The target is an acetyltransferase from the Rhizobium/Agrobacterium group.

Target sequence: MFQAFDSRGGQPLGPEEFSMVQSLIRDYCRERMVDPSGGEAKEAARELLTWFQIGVTDQHRLRELLNSRN

Starting antibody Fv, numbered sequentially along each chain: VH: QVQLVQSGAEVKKPGASVKVSCKASGYTFTDDLMNWMRQAPGQGLEWMGWIFPYVGLTKYADKFQGRVTFTLDTSISTAYMELSRLRSDDTAVYYCARINTGDNWALDYWGQGTLVTVSS VL: DVVMTQSPLSLPVTLGQPASISCRSSQSLLDRQGNYYLHWYLQKPGQSPQLLIYKVSNRFSGVPDRFSGSGSGTDFTLKISRVEAEDVGVYYCMQNVDLPITFGQGTKLEIK

Folding the sequences together gives this model.
């Protein structure tokens, strides 16, 4: 069972924002040869979503943060 | 053949909790958003929130924040909605429905609804 | 929150005649990619809502071509070219460009 972040002050996640997040996760998995269904991919996705929810909404900046993991 | 099948009707007393299940079939459960709505008798539709099963991310409507919890059992493609500290004005039909994130971004398939009656 | 206002709220129609339902939003439903996230649903008596039209004008699978949608900005319309008995129910517009997702109040279509 997974619990995700939810906050009254979180950033909106409409279709455009959701699609950007999904593409960042897909690129991360492809570039690092990580199984999208595996634990590493899901942890990276959670970190990405955490950064987004606290106000980091620029795609380039989010990609930099993802690439600096590990 | 997308199908969402919900658990049966419930009768509860004020102050109790209710947990409604929604079993999905016919699509990849983790790809799309699972949404919960309710409809009080004779009233319109009200969105309660969604869960993204891939990571368990939830978004709750402010009205329900602190009283509602969405959970999953991905091994059986099932979503759950639990509403606590029930009041008589929580009497409603509760629906699950998915948003198809790969295509229409609409609530394209709905469960059959679950009547929850809260009365003393 | 984005407020969705439907009119009329009650719509009696003679079989075979056209019907038109308006939905107005309190802010634009356009995203930065040029998509409008406005959808229409029909809830027939005793049933769950069913999707009719998504993204303003696209008919969902199985929806008859007598249903059409149009609009832009904050003003949207659902049209039924010839009302049939099976069209009776409550029609809702919905937006999901912003959270929370919001619905119009509903338009009850009845045969008079």
């Amino acid at each position: 069972m997974f619990q995700a972040f939810d906050s009254r002050g979180g950033q909106p996640l409409g279709p455009e924002e959701f699609s950007m997040v999904q593409s960042l996760i897909r690129d991360y998995c492809r570039e690092r040869m990580v199984d999208p269904s595996g634990g590493e991919a899901k942890e990276a996705a959670r970190e990405l979503l955490t950064w987004f929810q606290i106000g980091v909404t620029d795609q380039h900046r989010l990609r930099e943060l993802l690439n600096s993991r590990n | 053949q997308v199908q969402l099948v919900q658990s049966g009707a419930e009768v509860k007393k004020p102050g109790a909790s209710v947990k409604v299940s929604c079993k999905a079939s016919g699509y990849t459960f983790t790809d799309d958003l699972m949404n919960w709505m309710r409809q009080a008798p004779g009233q319109g539709l009200e969105w309660m929130g969604w869960i993204f099963p891939y990571v368990g991310l939830t978004k709750y409507a402010d009205k329900f924040q602190g009283r509602v919890t969405f959970t999953l059992d991905t091994s059986i493609s099932t979503a759950y909605m639990e509403l606590s500290r029930l009041r008589s004005d929580d009497t409603a039909v509760y629906y699950c429905a998915r948003i198809n994130t790969g295509d229409n971004w609409a609530l394209d398939y709905w469960g059959q609804g679950t009547l929850v009656t809260v009365s003393s | 929150d984005v407020v969705m206002t439907q009119s009329p709220l009650s719509l009696p129609v003679t079989l075979g005649q056209p019907a038109s339902i308006s939905c107005r939003s309190s802010q634009s439903l356009l995203d930065r990619q040029g998509n409008y996230y406005l959808h229409w649903y029909l809830q027939k008596p005793g049933q769950s809502p069913q999707l009719l039209i998504y993204k303003v004008s696209n008919r969902f699978s199985g929806v008859p071509d007598r249903f059409s949608g149009s609009g832009s900005g904050t003003d949207f319309t659902l049209k039924i070219s010839r009302v049939e008995a099976e069209d009776v129910g409550v029609y809702y517009c919905m937006q999901n460009v912003d959270l929370p997702i919001t619905f119009g109040q509903g338009t009850k279509l009845e045969i008079k």

None of these binders has been made or assayed; structures and binding effects alike are predictions.

The first mutant changes Y to F at heavy position 54 and V to I at heavy position 55. Heavy Y54 lies against target I25, P36 and K42 and hydrogen-bonds to the P36 backbone; the valine touches target R46. Predicted affinity falls, and the starting design remains the current lead. No reliable bound structure emerges, but phenylalanine lacks the hydroxyl for that bond, a plausible cost.

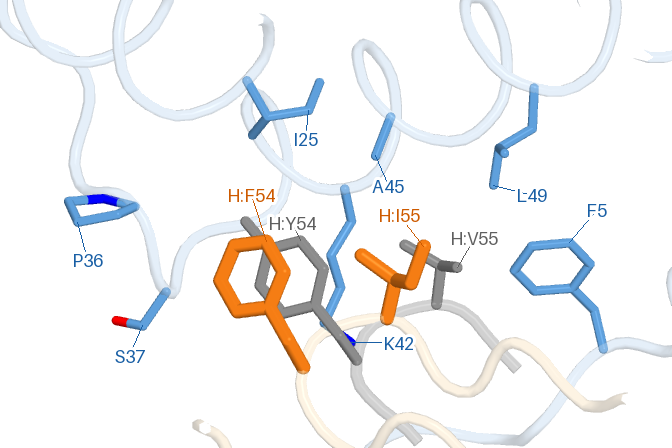
Y to F at heavy position 54 and V to I at 55 near target I25, P36 and K42, with old side chains gray, new ones orange and target residues blue. Each close-up shows one of several predicted models, with close polar atoms joined by dashes; the description keeps to bonds found in a majority of the models.

Next come G to A at heavy position 56 and V to L at light position 97. The glycine grazes target F2, Q3 and A4, the valine target G14 and P15. This is a better predicted binder and becomes the current lead. Heavy A56 forms a backbone-to-backbone hydrogen bond with target F5, while light L97 stays peripheral and light Q33 leaves target E16. Alanine may steady the loop for backbone pairing, though neither edit is tested alone.

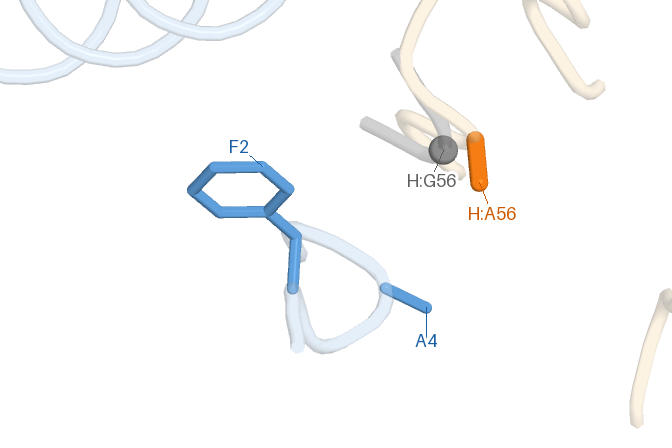
G to A at heavy position 56, beside target F2 and A4.

L to F at heavy position 33 is paired with A to L at heavy position 56. The original leucine rests on target F18, and the alanine bonds to the target F5 backbone. Predicted affinity falls sharply. The complex cannot be modelled confidently, so crowding by either larger side chain is only a possibility.

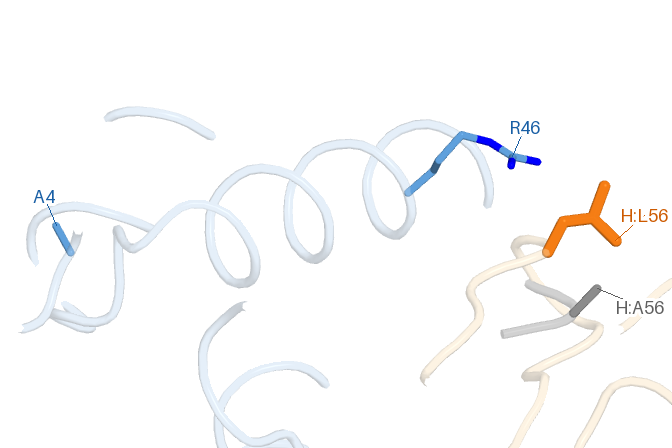
A to L at heavy position 56, beside target A4 and R46.

Another mutant carries D to Y at heavy position 31 and T to L at heavy position 101. The aspartate just reaches target Q22; the threonine hydrogen-bonds to it and touches target F18. The pair is expected to reduce affinity greatly. Its placement is uncertain, but leucine's side chain cannot supply threonine's hydrogen bond, which may contribute.

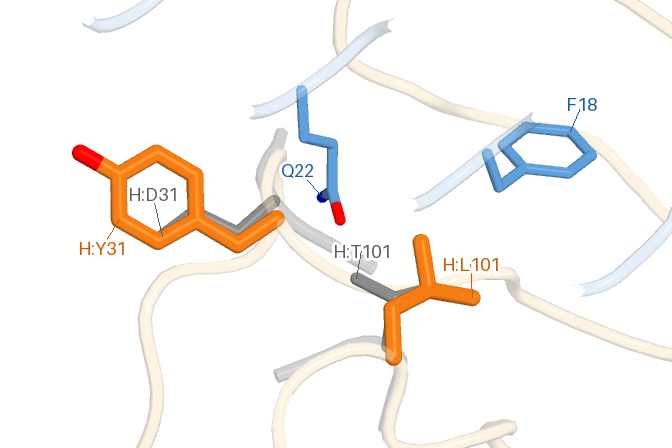
D to Y at heavy position 31 and T to L at 101, with target F18 and Q22.

L to M at heavy position 33 and A to M at heavy position 56 again replace the residues meeting target F18 and F5, respectively. The result is a far poorer predicted binder, with no dependable geometry. Even flexible side chains fare badly, suggesting that at least one site has a strict requirement for size or shape.

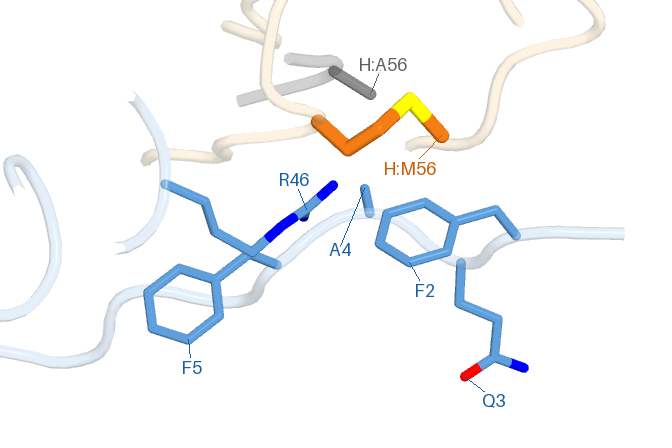
A to M at heavy position 56, with target F2 through F5 and R46.

Y to S at heavy position 54 accompanies Y to W at light position 37. In the current lead, heavy Y54 contacts target I25, K42 and A45 and bonds to the P36 backbone, while light Y37 touches target P15. Predicted affinity drops steeply, and the binding mode is unresolved. Serine is probably too short to replace tyrosine, and tryptophan may fit poorly against the proline.

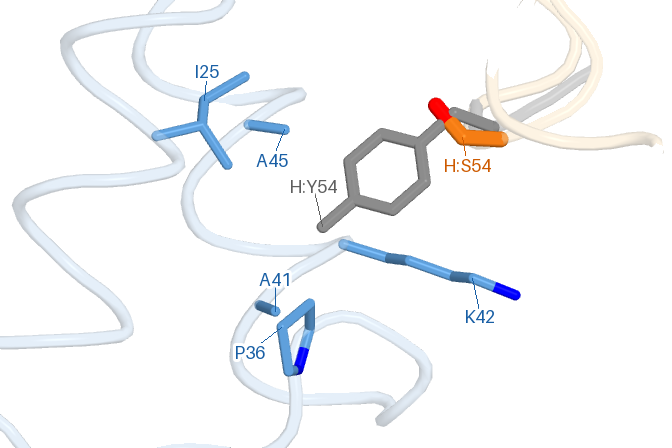
Y to S at heavy position 54, overlaid on the earlier pose near target I25, P36, K42 and A45.

The next edits are V to Y at heavy position 55 and T to Y at heavy position 58. The valine touches target R46 and bonds to it through its own backbone; the threonine pairs backbones with target F5. A large loss of affinity is expected. No trustworthy complex is obtained, though bulky rings could obstruct the close approach that backbone bonds require.

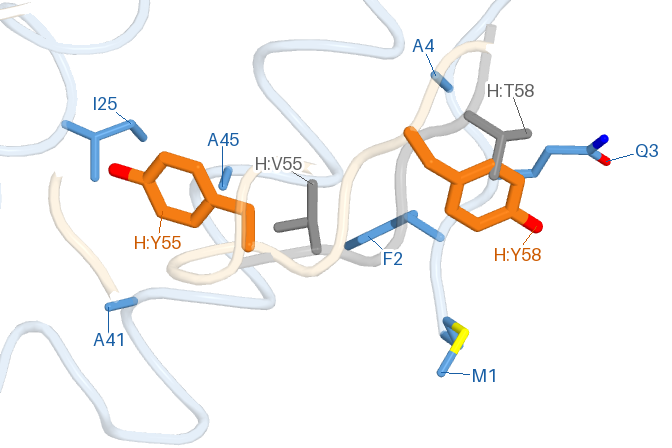
V to Y at heavy position 55 and T to Y at 58, with target F2, A4, I25 and A45.

Y to R at heavy position 54 comes with L to R at light position 97. The tyrosine spans target I25, K42 and A45 and bonds to P36; the leucine skims target G14 and P15. Predicted affinity falls. Heavy R54 keeps the P36 bond and A45 contact but gives up I25 and K42. Despite some gains elsewhere, heavy A56 loses its bond to target F5 and heavy L57 leaves target L49. The P36 bond may be insufficient without the ring's packing.

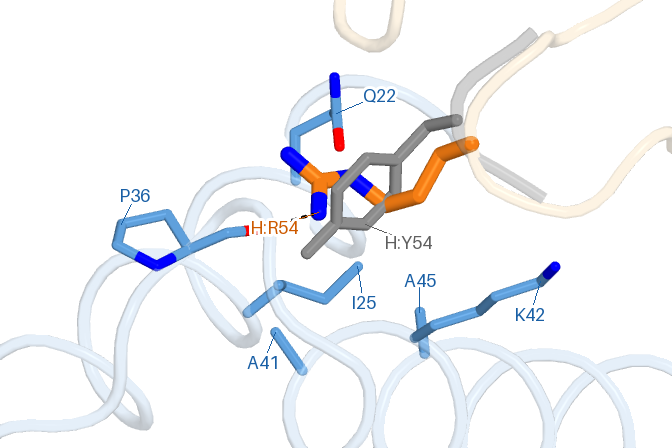
Y to R at heavy position 54, among target I25, P36, K42 and A45.

F to Y at heavy position 52 is combined with Y to T at light position 36. Heavy F52 sits against target F18, whereas light Y36 has no lasting target contact. Predicted affinity rises, and both edits enter the current lead. Heavy Y52 still meets F18, light T36 remains uninvolved, and light Q33 regains target E16. These small differences do not clearly explain the gain.

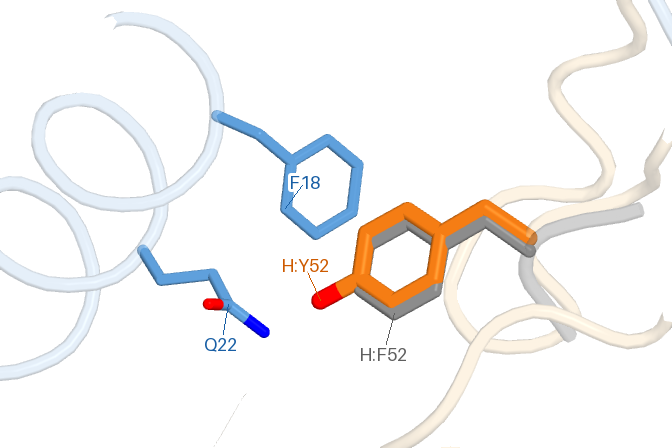
F to Y at heavy position 52, beside target F18 and Q22.

Y to F at heavy position 54 now appears with Q to H at light position 33. Both outgoing residues combine packing with a hydrogen bond, the tyrosine's to target P36 and the glutamine's to target E16. This is a poorer predicted binder. Heavy F54 contacts target A41, K42 and A45, and light H33 still touches E16, but both bonds disappear, as does contact with target I25. Any of these losses could matter.

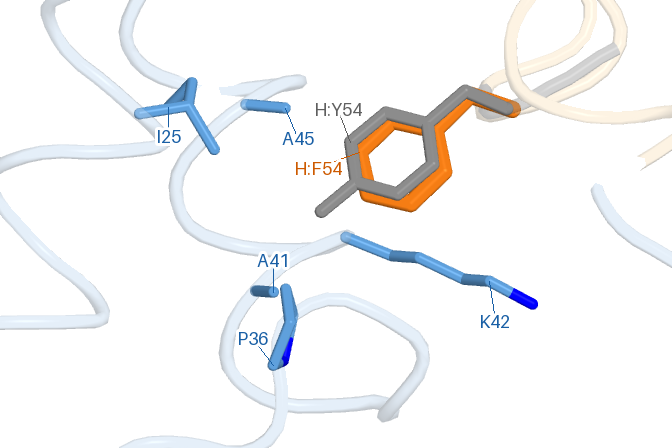
Y to F at heavy position 54, among target I25, P36, A41, K42 and A45.

V to Y at heavy position 55 and Y to W at light position 37 enlarge the residues touching target R46 and P15, respectively. Together they are expected to reduce affinity severely, and no convincing bound arrangement is found. Each edit has also fared badly with another partner, hinting at limited room without showing which is responsible.

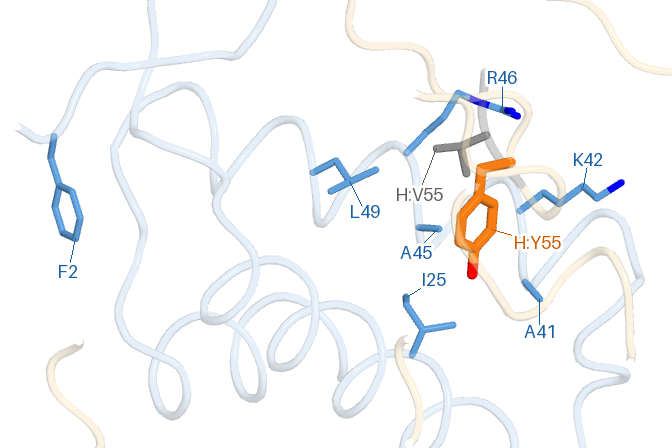
V to Y at heavy position 55, near target I25, K42, R46 and L49.

A further mutant changes L to F at heavy position 57 and N to W at light position 96. The leucine contacts target F5 and L49; the asparagine only brushes target P15. The pair is expected to enhance affinity and is carried forward. The binder shifts, with heavy F57 against target L49 and Q53. Light W96 covers target G14 and P15 and hydrogen-bonds to the L13 backbone. Heavy W50, V55 and W105 gain contacts with target L13, K42 and S19, respectively. Tryptophan's flat ring and NH donor plausibly suit this exposed backbone, although the gain belongs to both edits together.

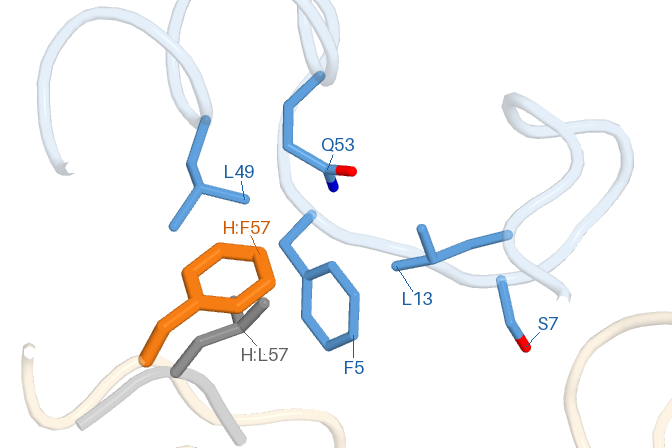
L to F at heavy position 57, with target F5, L13, L49 and Q53.

T to N at heavy position 101 is joined by L to R at light position 97. The threonine touches target F18 and bonds to Q22; the leucine lies at the fringe of target L13, G14 and P15. Predicted affinity declines. Light R97 forms a salt bridge with target E17, but heavy N101 scarcely reaches F18 or Q22, and heavy W105 loses target S19. The new charge pair apparently cannot offset the looser fit.

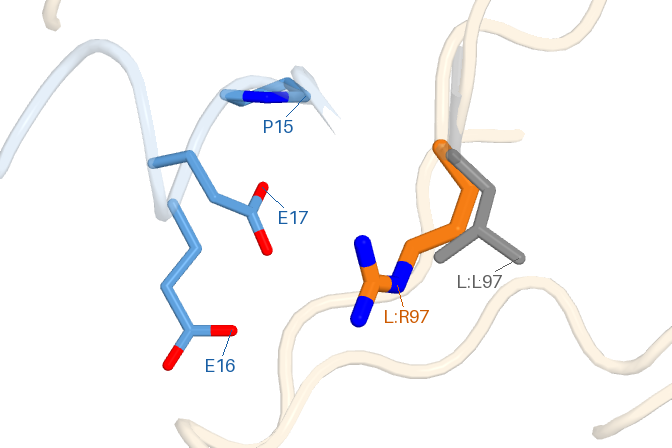
L to R at light position 97, beside target P15, E16 and E17.

Y to D at heavy position 54 is tried with D to A at light position 98. The tyrosine lies across target I25, P36, K42 and A45, bonding to P36; light D98 touches target P12 and bonds to the L13 backbone. The mutant is a much poorer predicted binder. In a shifted complex, heavy D54 hardly meets the target, light A98 has no stable contact, and heavy V55 leaves target R46. Weakening two separate footholds probably explains the size of the loss.

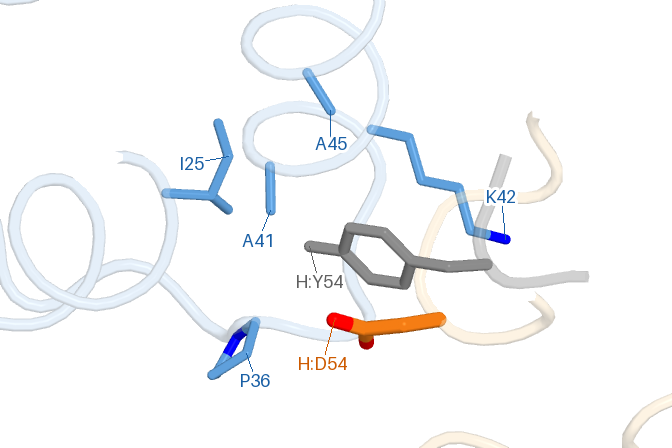
Y to D at heavy position 54, near target I25, P36, K42 and A45.

Y to F at heavy position 54 is next coupled with W to F at heavy position 105. The tyrosine holds the patch around target P36, and the tryptophan covers target P15, F18 and S19. Predicted affinity falls. Heavy F54 keeps much of the packing but loses target I25 and the P36 bond, while heavy F105 retains only P15. Aromatic character alone seems insufficient at one or both sites.

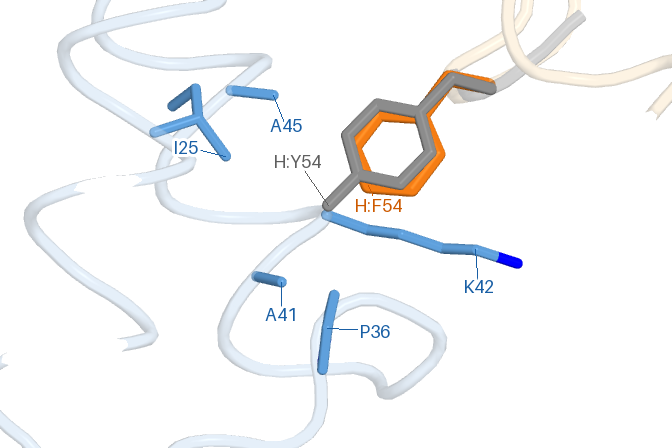
Y to F at heavy position 54, with target I25, P36, A41, K42 and A45.

Another pairing is K to Y at heavy position 59 and L to G at light position 97. The lysine touches target L13 and hydrogen-bonds to Q53; the leucine skirts target L13 through P15. These edits are expected to reduce affinity. Heavy Y59 meets target F5 instead, and the binder moves, separating heavy T101 from target F18 and breaking light R32's backbone bond to target E16. The cost may thus spread beyond the edited sites.

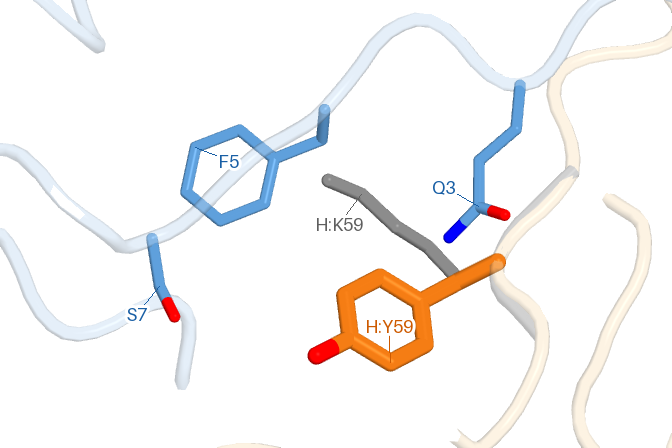
K to Y at heavy position 59 near target Q3, F5 and S7, with the old binder overlaid on the new pose.

F to L at heavy position 57 comes with D to T at light position 31. The phenylalanine contacts target L49 and Q53, and the aspartate sits against the like-charged target E16. Predicted affinity is essentially unchanged, so the current lead stands. Heavy L57 touches target F2, F5 and L49. Light T31, N35 and Y37 hydrogen-bond to E16, but light R32 loses its salt bridge and backbone bond there. Relief of repulsion and the new bonds may roughly balance those losses.

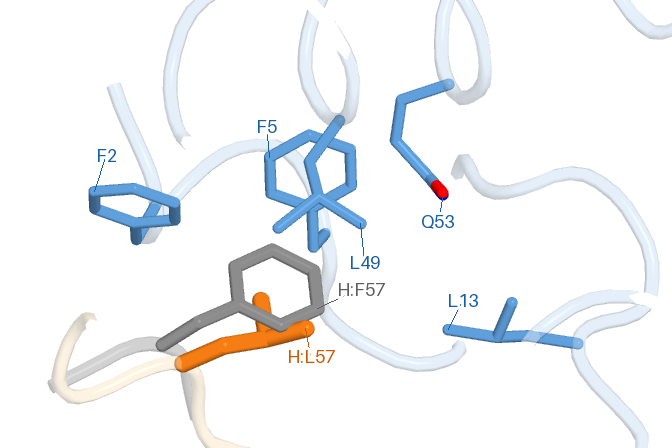
F to L at heavy position 57, among target F2, F5, L49 and Q53.

Y to E at heavy position 54 and V to E at heavy position 55 replace neighbors that together cover target I25, P36, K42, A45 and R46. Predicted affinity falls a long way. Heavy E54 merely grazes target P36 and S37, heavy E55 touches I25, and heavy T101 loses its bond to target Q22. Neither glutamate forms a salt bridge, suggesting that target K42 and R46 serve here mainly as packing surfaces.

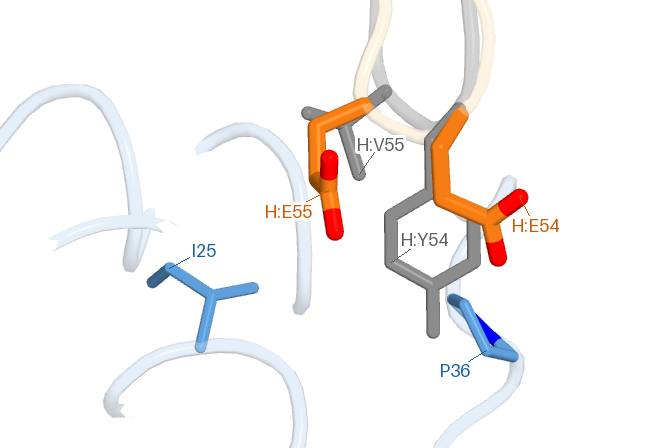
Y to E at heavy position 54 and V to E at 55 near target I25 and P36, with the old binder overlaid on the new pose.

The best design overall carries heavy Y52, A56 and F57 with light T36, W96 and L97. It is a far better predicted binder than the start, and its interface is modelled with confidence.

Its sequence is: VH: QVQLVQSGAEVKKPGASVKVSCKASGYTFTDDLMNWMRQAPGQGLEWMGWIYPYVAFTKYADKFQGRVTFTLDTSISTAYMELSRLRSDDTAVYYCARINTGDNWALDYWGQGTLVTVSS VL: DVVMTQSPLSLPVTLGQPASISCRSSQSLLDRQGNTYLHWYLQKPGQSPQLLIYKVSNRFSGVPDRFSGSGSGTDFTLKISRVEAEDVGVYYCMQWLDLPITFGQGTKLEIK

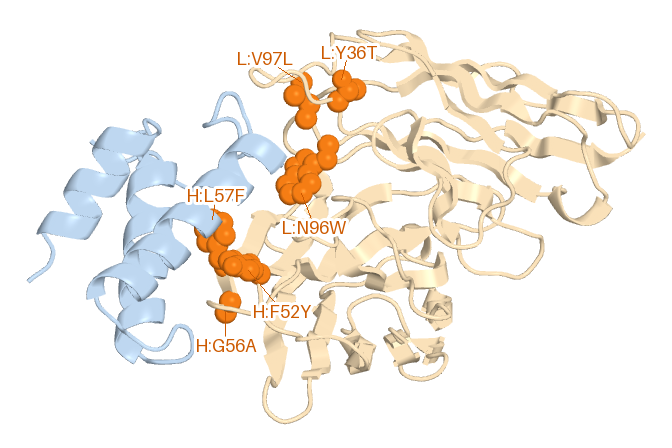
The whole final complex, with the target pale blue, the binder pale orange and side chains that differ from the start as orange spheres.

The predictions favor aromatic and nonpolar packing reinforced by hydrogen bonds to the target's backbone, although paired edits leave individual preferences as inferences. Heavy position 54 is best served by tyrosine, whose ring covers target I25, K42 and A45 while its hydroxyl can reach P36. Beside it, compact residues are preferred: valine at heavy 55 and alanine at heavy 56. Either phenylalanine or leucine appears acceptable at heavy 57, facing target L49. Around target F18, the favored set is heavy L33, W50, Y52, T101 and W105, with the threonine also bonding to target Q22.

Along target P12 to P15, the predictions favor side chains that both pack and hydrogen-bond, namely light W96, light D98 and heavy K59. Target E16 takes either a salt bridge from light R32 or neutral hydrogen-bond donors. The changes to avoid are replacing heavy Y54, placing large side chains at heavy 55, 56 or 58, disturbing the residues around target F18, and trading close packing for a charge that merely looks complementary.